The target is a DUF4164 family protein from an unclassified Variovorax: MTQTSTAGSEDATPLEEALAKNVDATEEVRRTADELAIVRAVLDKVPDGAPPEDIELAAERAEELEGGLSSAAEKLDEVNDTLAEELKARGTTNG

The starting binder is an antibody Fv, numbered sequentially along each chain: VH: EVQLVESGGGLVKPGGSLRLSCAASGYTYSNDATHWVRQAPGKGLEWIGYILPKKGRTHYNEKFKTRFTISVDKAKNSAYLQMNSLRAEDTAVYYCTRGVGFGQYFTYWGQGTLVTVSS VL: DIQMTQSPSSLSASVGDRVTITCRASEDINRVLAWYQQKPGKVPKLLIYDASKLQTGVPSRFSGTGSGTDYTLTISSLQPEDVATYFCQQGLFSPKTFGQGTKLEIK

Structure prediction before any mutation:
Amino acid sequence: MTQTSTAGSEDATPLEEALAKNVDATEEVRRTADELAIVRAVLDKVPDGAPPEDIELAAERAEELEGGLSSAAEKLDEVNDTLAEELKARGTTNG
Amino acid sequence: EVQLVESGGGLVKPGGSLRLSCAASGYTYSNDATHWVRQAPGKGLEWIGYILPKKGRTHYNEKFKTRFTISVDKAKNSAYLQMNSLRAEDTAVYYCTRGVGFGQYFTYWGQGTLVTVSS
Amino acid sequence: DIQMTQSPSSLSASVGDRVTITCRASEDINRVLAWYQQKPGKVPKLLIYDASKLQTGVPSRFSGTGSGTDYTLTISSLQPEDVATYFCQQGLFSPKTFGQGTKLEIK
């Protein structure tokens, strides 16, 4: 009869949170790509005389892209931290 | 979930003024543009303008720029449309909308509020 | 201002039919185009963005295509709940402008 006293049977709540955060980061990256496509679409029209206010708006979109990527990177850092902790925990429960 | 609720519509006489409100709740992106769009009864859609809440930057359809003003109250998570010198042709359902980011497309719509301009 | 012209203005089709609605912009809008559905008595709902990308929760029978000035919304197999007015909208330059709408009815 084997004794099973391992703590490794816990639900993956930290992994579920990490997955949710990864999904959020993915959506932010996709949204950033969409905004970049708009910036490029406006810049493509500059030789044809894009309106000055739309060029200025494209510059503001670029500022927002910077923020969106920073936010997504922070989320992914947190996901990596969670995965590192889970790997560490699994290594200690196997020894 | 994102919810937008317009209020402040009603009957107003020509030359009058009216302030519409757009209260937002749920998960929203704090820098997402809030747009105003209107629809006259039985007609199509007309874009009025937007506000970006981060810096308060506004941009208007030139048709409305002298009479309509968009503002935001970040503490109340609300945007406003101030309409002055109203005319009969301003009779419409007024929607606030939000898109992702600058919102070049209108993903989230409120239920609309009816403004009737009549003697 | 960029004018958006839809065709046809109205259309009647049977359940199961393939339905096509077109939208022409007065100048190249570089695929910065959306399609909206407005059911009777309801608010507009985004269907398609960036000319061809399907919004979350929209049935796969809806699709969009096009480039430059000419864009198309297709419903591959019309369903009774698709009775609505459909609008295109360009988002490239201000003012953002909408087509005049296409009213779709079931025979």

The site on the target is mostly helical. One stretch runs from Arg31 to Lys45, with nonpolar Ala37, Ile38, Ala41 and Val42 among charged neighbors. A loop carrying Ala50 and Pro51 leads into a second, largely acidic stretch from Glu53 to Glu64, which also holds Leu57 and Arg61. All structures and binding outcomes here are computed, not measured.

The first variant is heavy-chain Y50K, in CDR-H2, where the tyrosine rests against the target's Leu57. Predicted affinity stays about where it was. The lysine gives up that packing and sits near the target's like-charged Arg61, apparently at little cost. The starting sequence remains the working design.

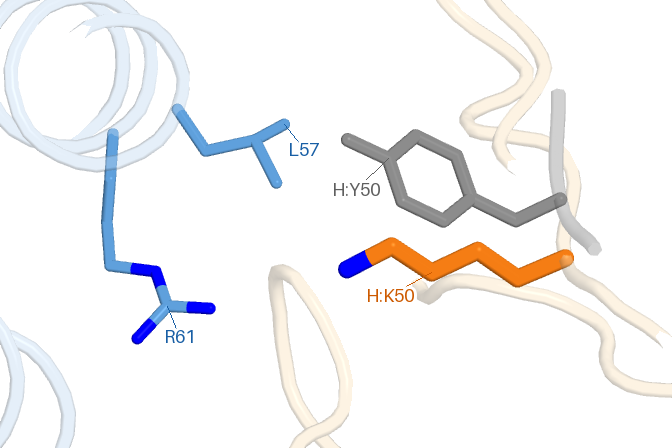
Heavy-chain Y50K beside Leu57 and Arg61, with the old side chain gray, the new one orange and target residues blue. The close-ups each come from a single predicted structure, whose polar contacts are dashed; the description keeps to bonds found in a majority of the models.

Light-chain N30G removes a CDR-L1 side chain that lies against the target's Ala41 and hydrogen-bonds to Asp44. The short version: likely no change in binding. Glycine only grazes Ala41, so the asparagine's contacts seem dispensable, or else small shifts elsewhere make up for them. Asn30 stays.

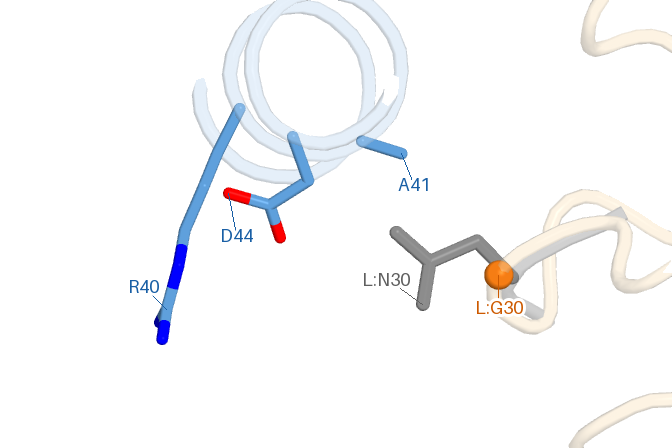
Light-chain N30G with the target's Arg40, Ala41 and Asp44.

Heavy-chain R57K swaps one positive residue for another in CDR-H2, where the arginine packs against the target's Glu56 and Glu60 and forms salt bridges with both. This variant's affinity is estimated to be lower than the working design's. Lysine keeps only the bridge to Glu56, probably because its single amino group cannot span two carboxylates as arginine's broad guanidinium can. Arg57 stays.

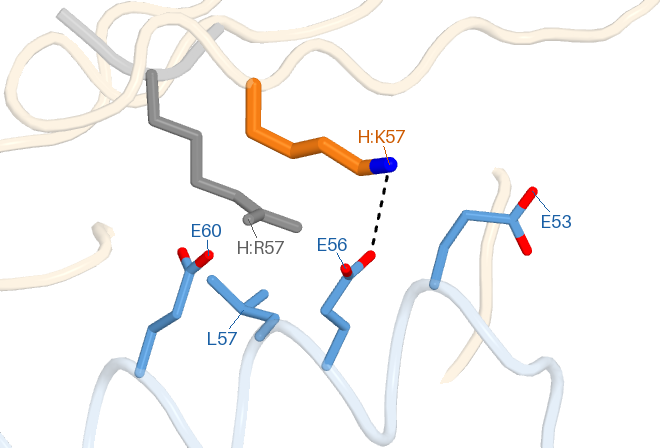
Heavy-chain R57K with the target's Glu53, Glu56, Leu57 and Glu60.

Light-chain D28P replaces a CDR-L1 aspartate that forms a salt bridge with the target's Lys45. The predicted verdict is a loss, and the change is dropped. Position 28 now hydrogen-bonds to Lys45 through its backbone, while light-chain Glu27 takes over the salt bridge. With the charge pairing replaced, the cost may lie in how proline constrains the loop.

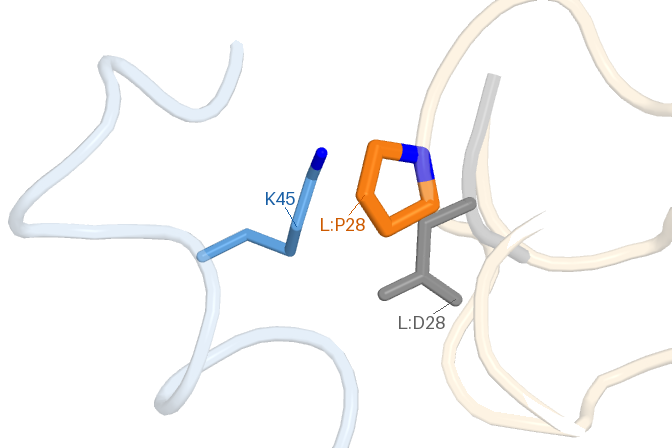
Light-chain D28P beside the target's Lys45.

Light-chain F93Y adds a hydroxyl to a CDR-L3 ring nestled among the target's Lys45, Ala50, Pro51 and Asp54. The mutant should bind far less avidly than the working design, and it is set aside. No reliable bound pose emerges, so any explanation is tentative, but the niche may have no room or partner for a polar tip on the ring.

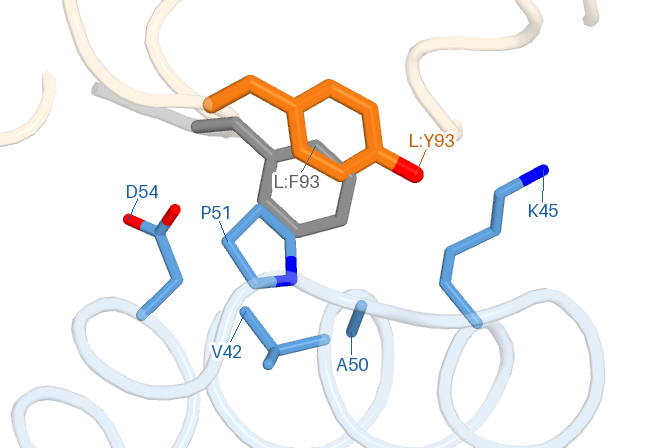
Light-chain F93Y, laid onto the earlier design's pose, with the target's Val42, Lys45, Ala50, Pro51 and Asp54.

Heavy-chain Y105F takes the hydroxyl off a CDR-H3 tyrosine that just brushes the target's Ile38. Modelled affinity holds steady. Phenylalanine makes the same glancing contact, suggesting that the hydroxyl contributes little. The working design keeps its tyrosine.

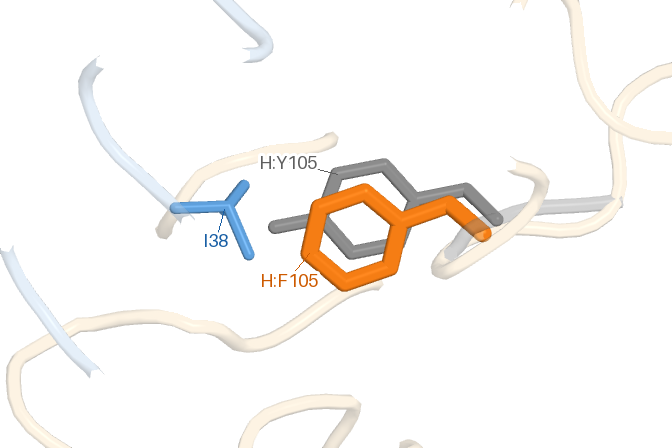
Heavy-chain Y105F beside the target's Ile38.

Light-chain D28G returns to the aspartate paired with the target's Lys45. Binding is likely unchanged, and Asp28 stays. As with proline, the backbone hydrogen-bonds to Lys45 and light-chain Glu27 supplies the salt bridge. Since glycine is tolerated with the same arrangement, proline's penalty more plausibly comes from its rigid ring than from the missing charge.

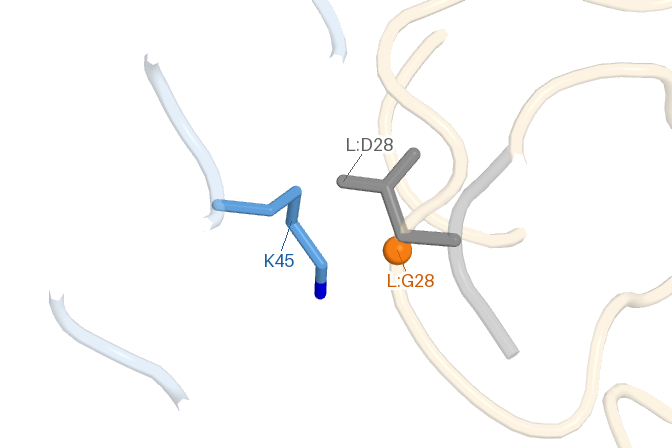
Light-chain D28G beside the target's Lys45.

Light-chain F93K puts a flexible, positive side chain in place of the ring that contacts the target's Lys45, Ala50, Pro51 and Asp54. Estimated affinity is far below the working design's, so the change is discarded. The complex cannot be placed with confidence. Lysine might in principle pair with Asp54, but it lacks a flat nonpolar face and would bring its charge close to Lys45.

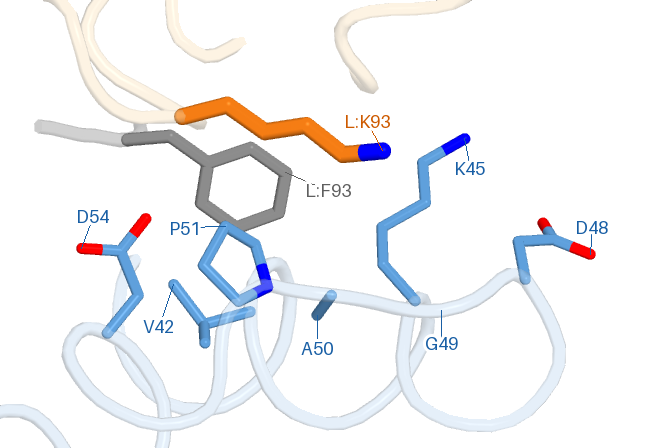
Light-chain F93K with the target's Val42, Lys45, Asp48, Gly49, Ala50, Pro51 and Asp54.

Next door in CDR-L3, light-chain L92D changes a leucine that covers the target's Ala41 and Val42. The computed verdict is a large loss, and Leu92 stays. There is no dependable pose to inspect, but a carboxylate pressed against two nonpolar side chains would shed water and get little in return.

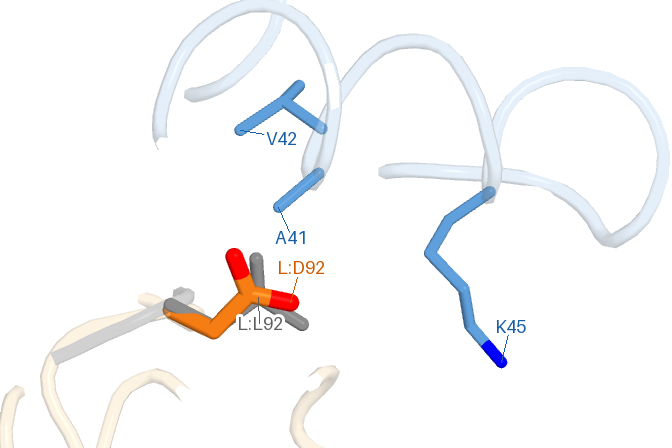
Light-chain L92D, laid onto the earlier design's pose, with the target's Ala41, Val42 and Lys45.

Light-chain L92K puts the opposite charge at the same contact with Ala41 and Val42. This mutant is expected to bind much less avidly than the working design and is not kept. Its pose is also uncertain. With both charges faring badly, the simplest inference is that this patch needs a hydrophobic partner.

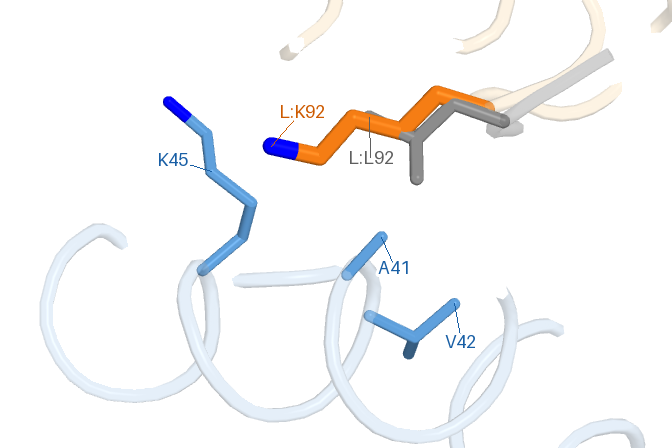
Light-chain L92K, laid onto the earlier design's pose, with the target's Ala41, Val42 and Lys45.

Heavy-chain G101R adds a long side chain to CDR-H3, where glycine makes only faint contact with the target's Arg31 and Glu35. Predicted affinity hardly moves. The arginine lies against the target's Asp34 and forms a salt bridge with it, but the pairing may only repay the cost of ordering and desolvating the side chain. Gly101 stays.

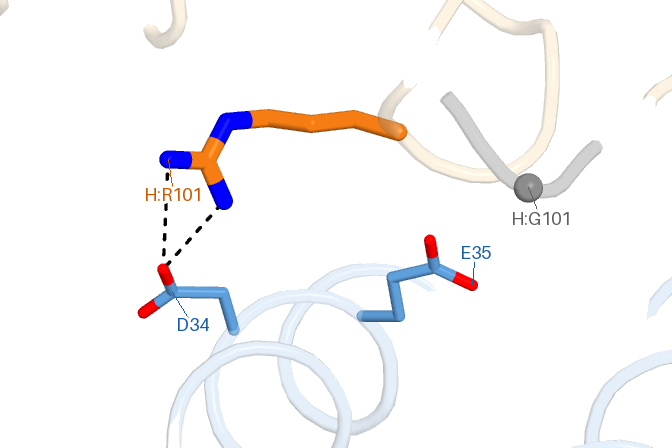
Heavy-chain G101R with the target's Asp34 and Glu35, the old binder laid onto the new pose.

Heavy-chain G103L replaces another CDR-H3 glycine, this one skimming the target's Glu35. The likely result is no change in binding. Leucine reaches the target's Leu57, a sensible nonpolar match, though the contacts do not explain why it brings no benefit. The change is not carried forward.

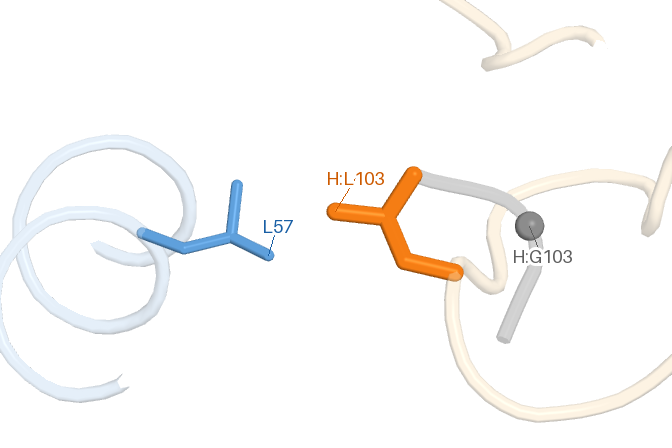
Heavy-chain G103L beside the target's Leu57.

Light-chain D50F changes a CDR-L2 aspartate that sits close to the target's Asp34, negative against negative. Affinity is estimated to be higher than the working design's. The phenylalanine settles onto the target's Ala37 and Ile38, so it probably helps both by removing repulsion and by covering nonpolar surface, although this variant cannot separate the two. D50F joins the working design.

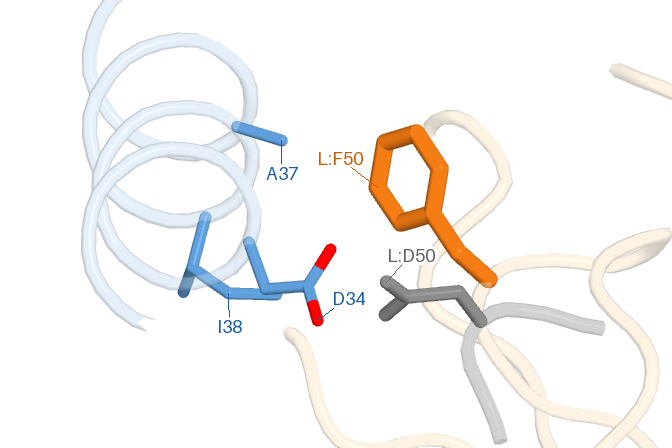
Light-chain D50F with the target's Asp34, Ala37 and Ile38.

On that background, heavy-chain Q104R lengthens and charges a CDR-H3 residue that lies against the target's Ile38 and Arg61. The predicted verdict is a large loss. Arginine keeps the Ile38 contact and gains a salt bridge to the target's Asp54, but it no longer packs against Arg61, and heavy-chain Lys54 loses its bridge to the target's Glu64. A bulky cation may fit poorly where neutral glutamine sat beside Arg61. Gln104 stays.

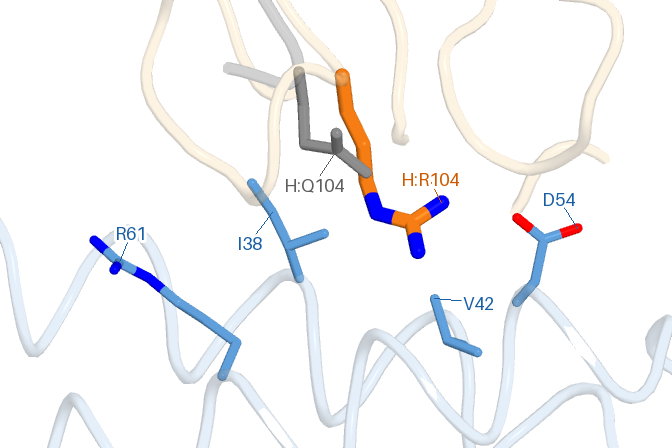
Heavy-chain Q104R with the target's Ile38, Val42, Asp54 and Arg61.

Light-chain F93S shrinks the side chain that sits among the target's Lys45, Ala50, Pro51 and Asp54. In the prediction, this mutant binds far less avidly than the working design, so Phe93 stays. Serine retains only a marginal contact with Asp54, and light-chain Val32 and Leu92 lose their packing on the target's Ile38 and Ala41, respectively. Taken with tyrosine and lysine, this suggests that the niche needs a side chain both large and wholly nonpolar.

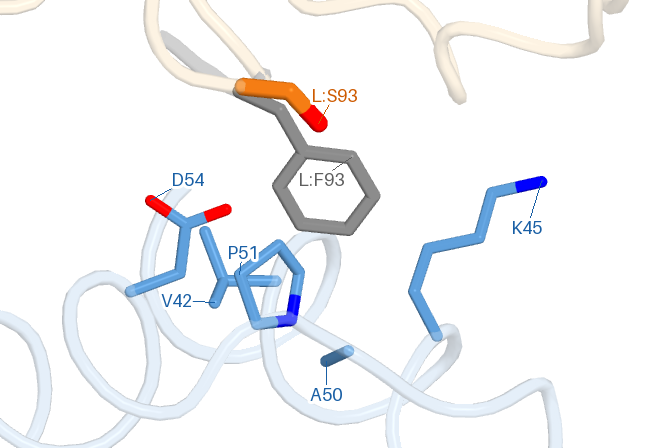
Light-chain F93S with the target's Val42, Lys45, Ala50, Pro51 and Asp54.

Heavy-chain L52R changes a CDR-H2 leucine that has no consistent contact with the target. Computed affinity stays about level. The arginine packs against the target's Leu57 and bridges to Glu60 and Glu64, but it also approaches Arg61, and heavy-chain Lys54 loses its own bridge to Glu64. These effects may simply cancel. Leu52 stays.

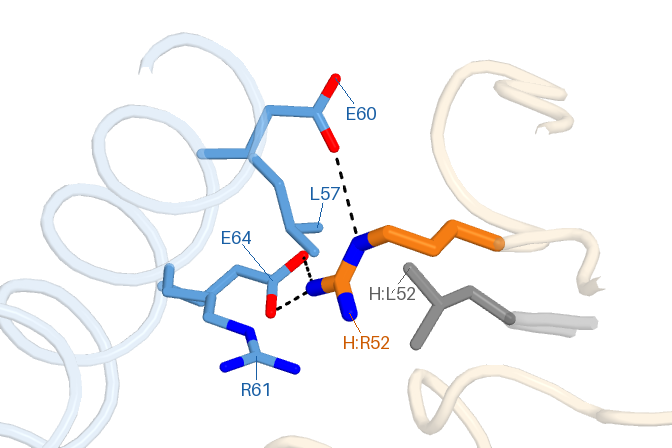
Heavy-chain L52R with the target's Leu57, Glu60, Arg61 and Glu64.

Heavy-chain V100H alters a CDR-H3 valine resting against the target's Arg31. In short, binding is likely the same. Histidine also packs there, so the spot seems tolerant of shape and polarity. Light-chain Val32 and Phe50 lose their packing on the target's Ile38 with no evident penalty. Val100 stays.

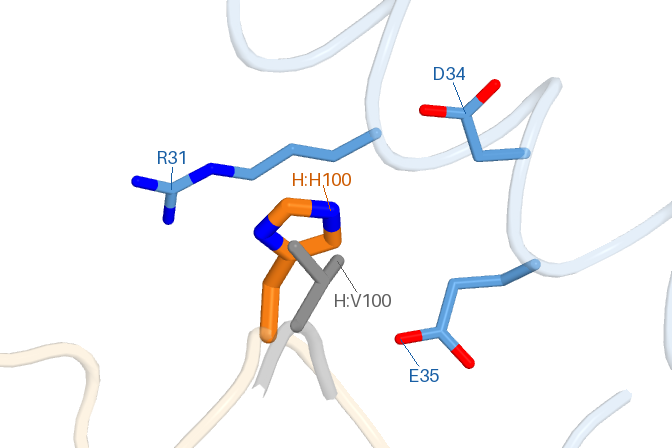
Heavy-chain V100H with the target's Arg31, Asp34 and Glu35.

Light-chain P95T replaces a CDR-L3 proline that makes no lasting contact with the target. Affinity is estimated to exceed the working design's, and the change is kept. Threonine makes no lasting contact either, and heavy-chain His59 stops packing against the target's Glu53, so the contacts do not explain the result. One possibility is that removing proline lets the loop carrying Leu92 and Phe93 settle more favorably.

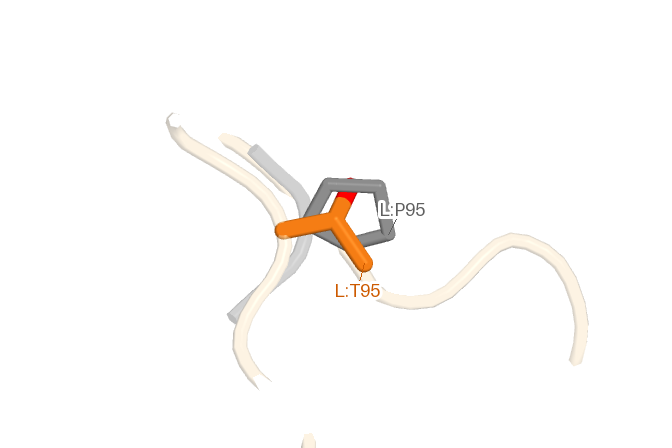
Light-chain P95T, with no target residue near enough to be drawn.

The best design overall carries light-chain D50F/P95T. It is predicted to bind far better than the starting antibody, with moderate confidence in the modelled interface.

Its sequence is: VH: EVQLVESGGGLVKPGGSLRLSCAASGYTYSNDATHWVRQAPGKGLEWIGYILPKKGRTHYNEKFKTRFTISVDKAKNSAYLQMNSLRAEDTAVYYCTRGVGFGQYFTYWGQGTLVTVSS VL: DIQMTQSPSSLSASVGDRVTITCRASEDINRVLAWYQQKPGKVPKLLIYFASKLQTGVPSRFSGTGSGTDYTLTISSLQPEDVATYFCQQGLFSTKTFGQGTKLEIK

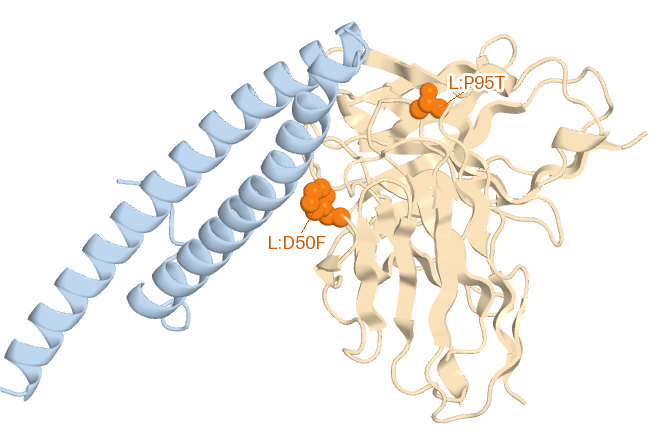
The final complex, with the target pale blue, the binder pale orange and side chains that differ from the start as orange spheres.

For this target, the predictions favor nonpolar coverage of Ala37, Ile38, Ala41, Val42 and the niche beside Ala50 and Pro51. The light chain supplies much of it: phenylalanine at 93 for the niche, leucine at 92 over Ala41 and Val42, and phenylalanine at 50 over Ala37 and Ile38. Threonine is preferred to proline at light-chain 95, perhaps for the sake of loop shape. On the heavy chain, the predictions favor neutral glutamine over arginine at 104, beside Ile38, and arginine over lysine at 57, although in the final model that arginine packs against the target's Leu57 and no longer forms its salt bridges.

They argue against charge at light-chain 92, a polar or charged replacement at light-chain 93, proline at light-chain 28 and an acidic residue facing the target's Asp34. Extra salt bridges bring no predicted gain where they are tried, which makes well-fitted hydrophobic contact the more promising thing to build on.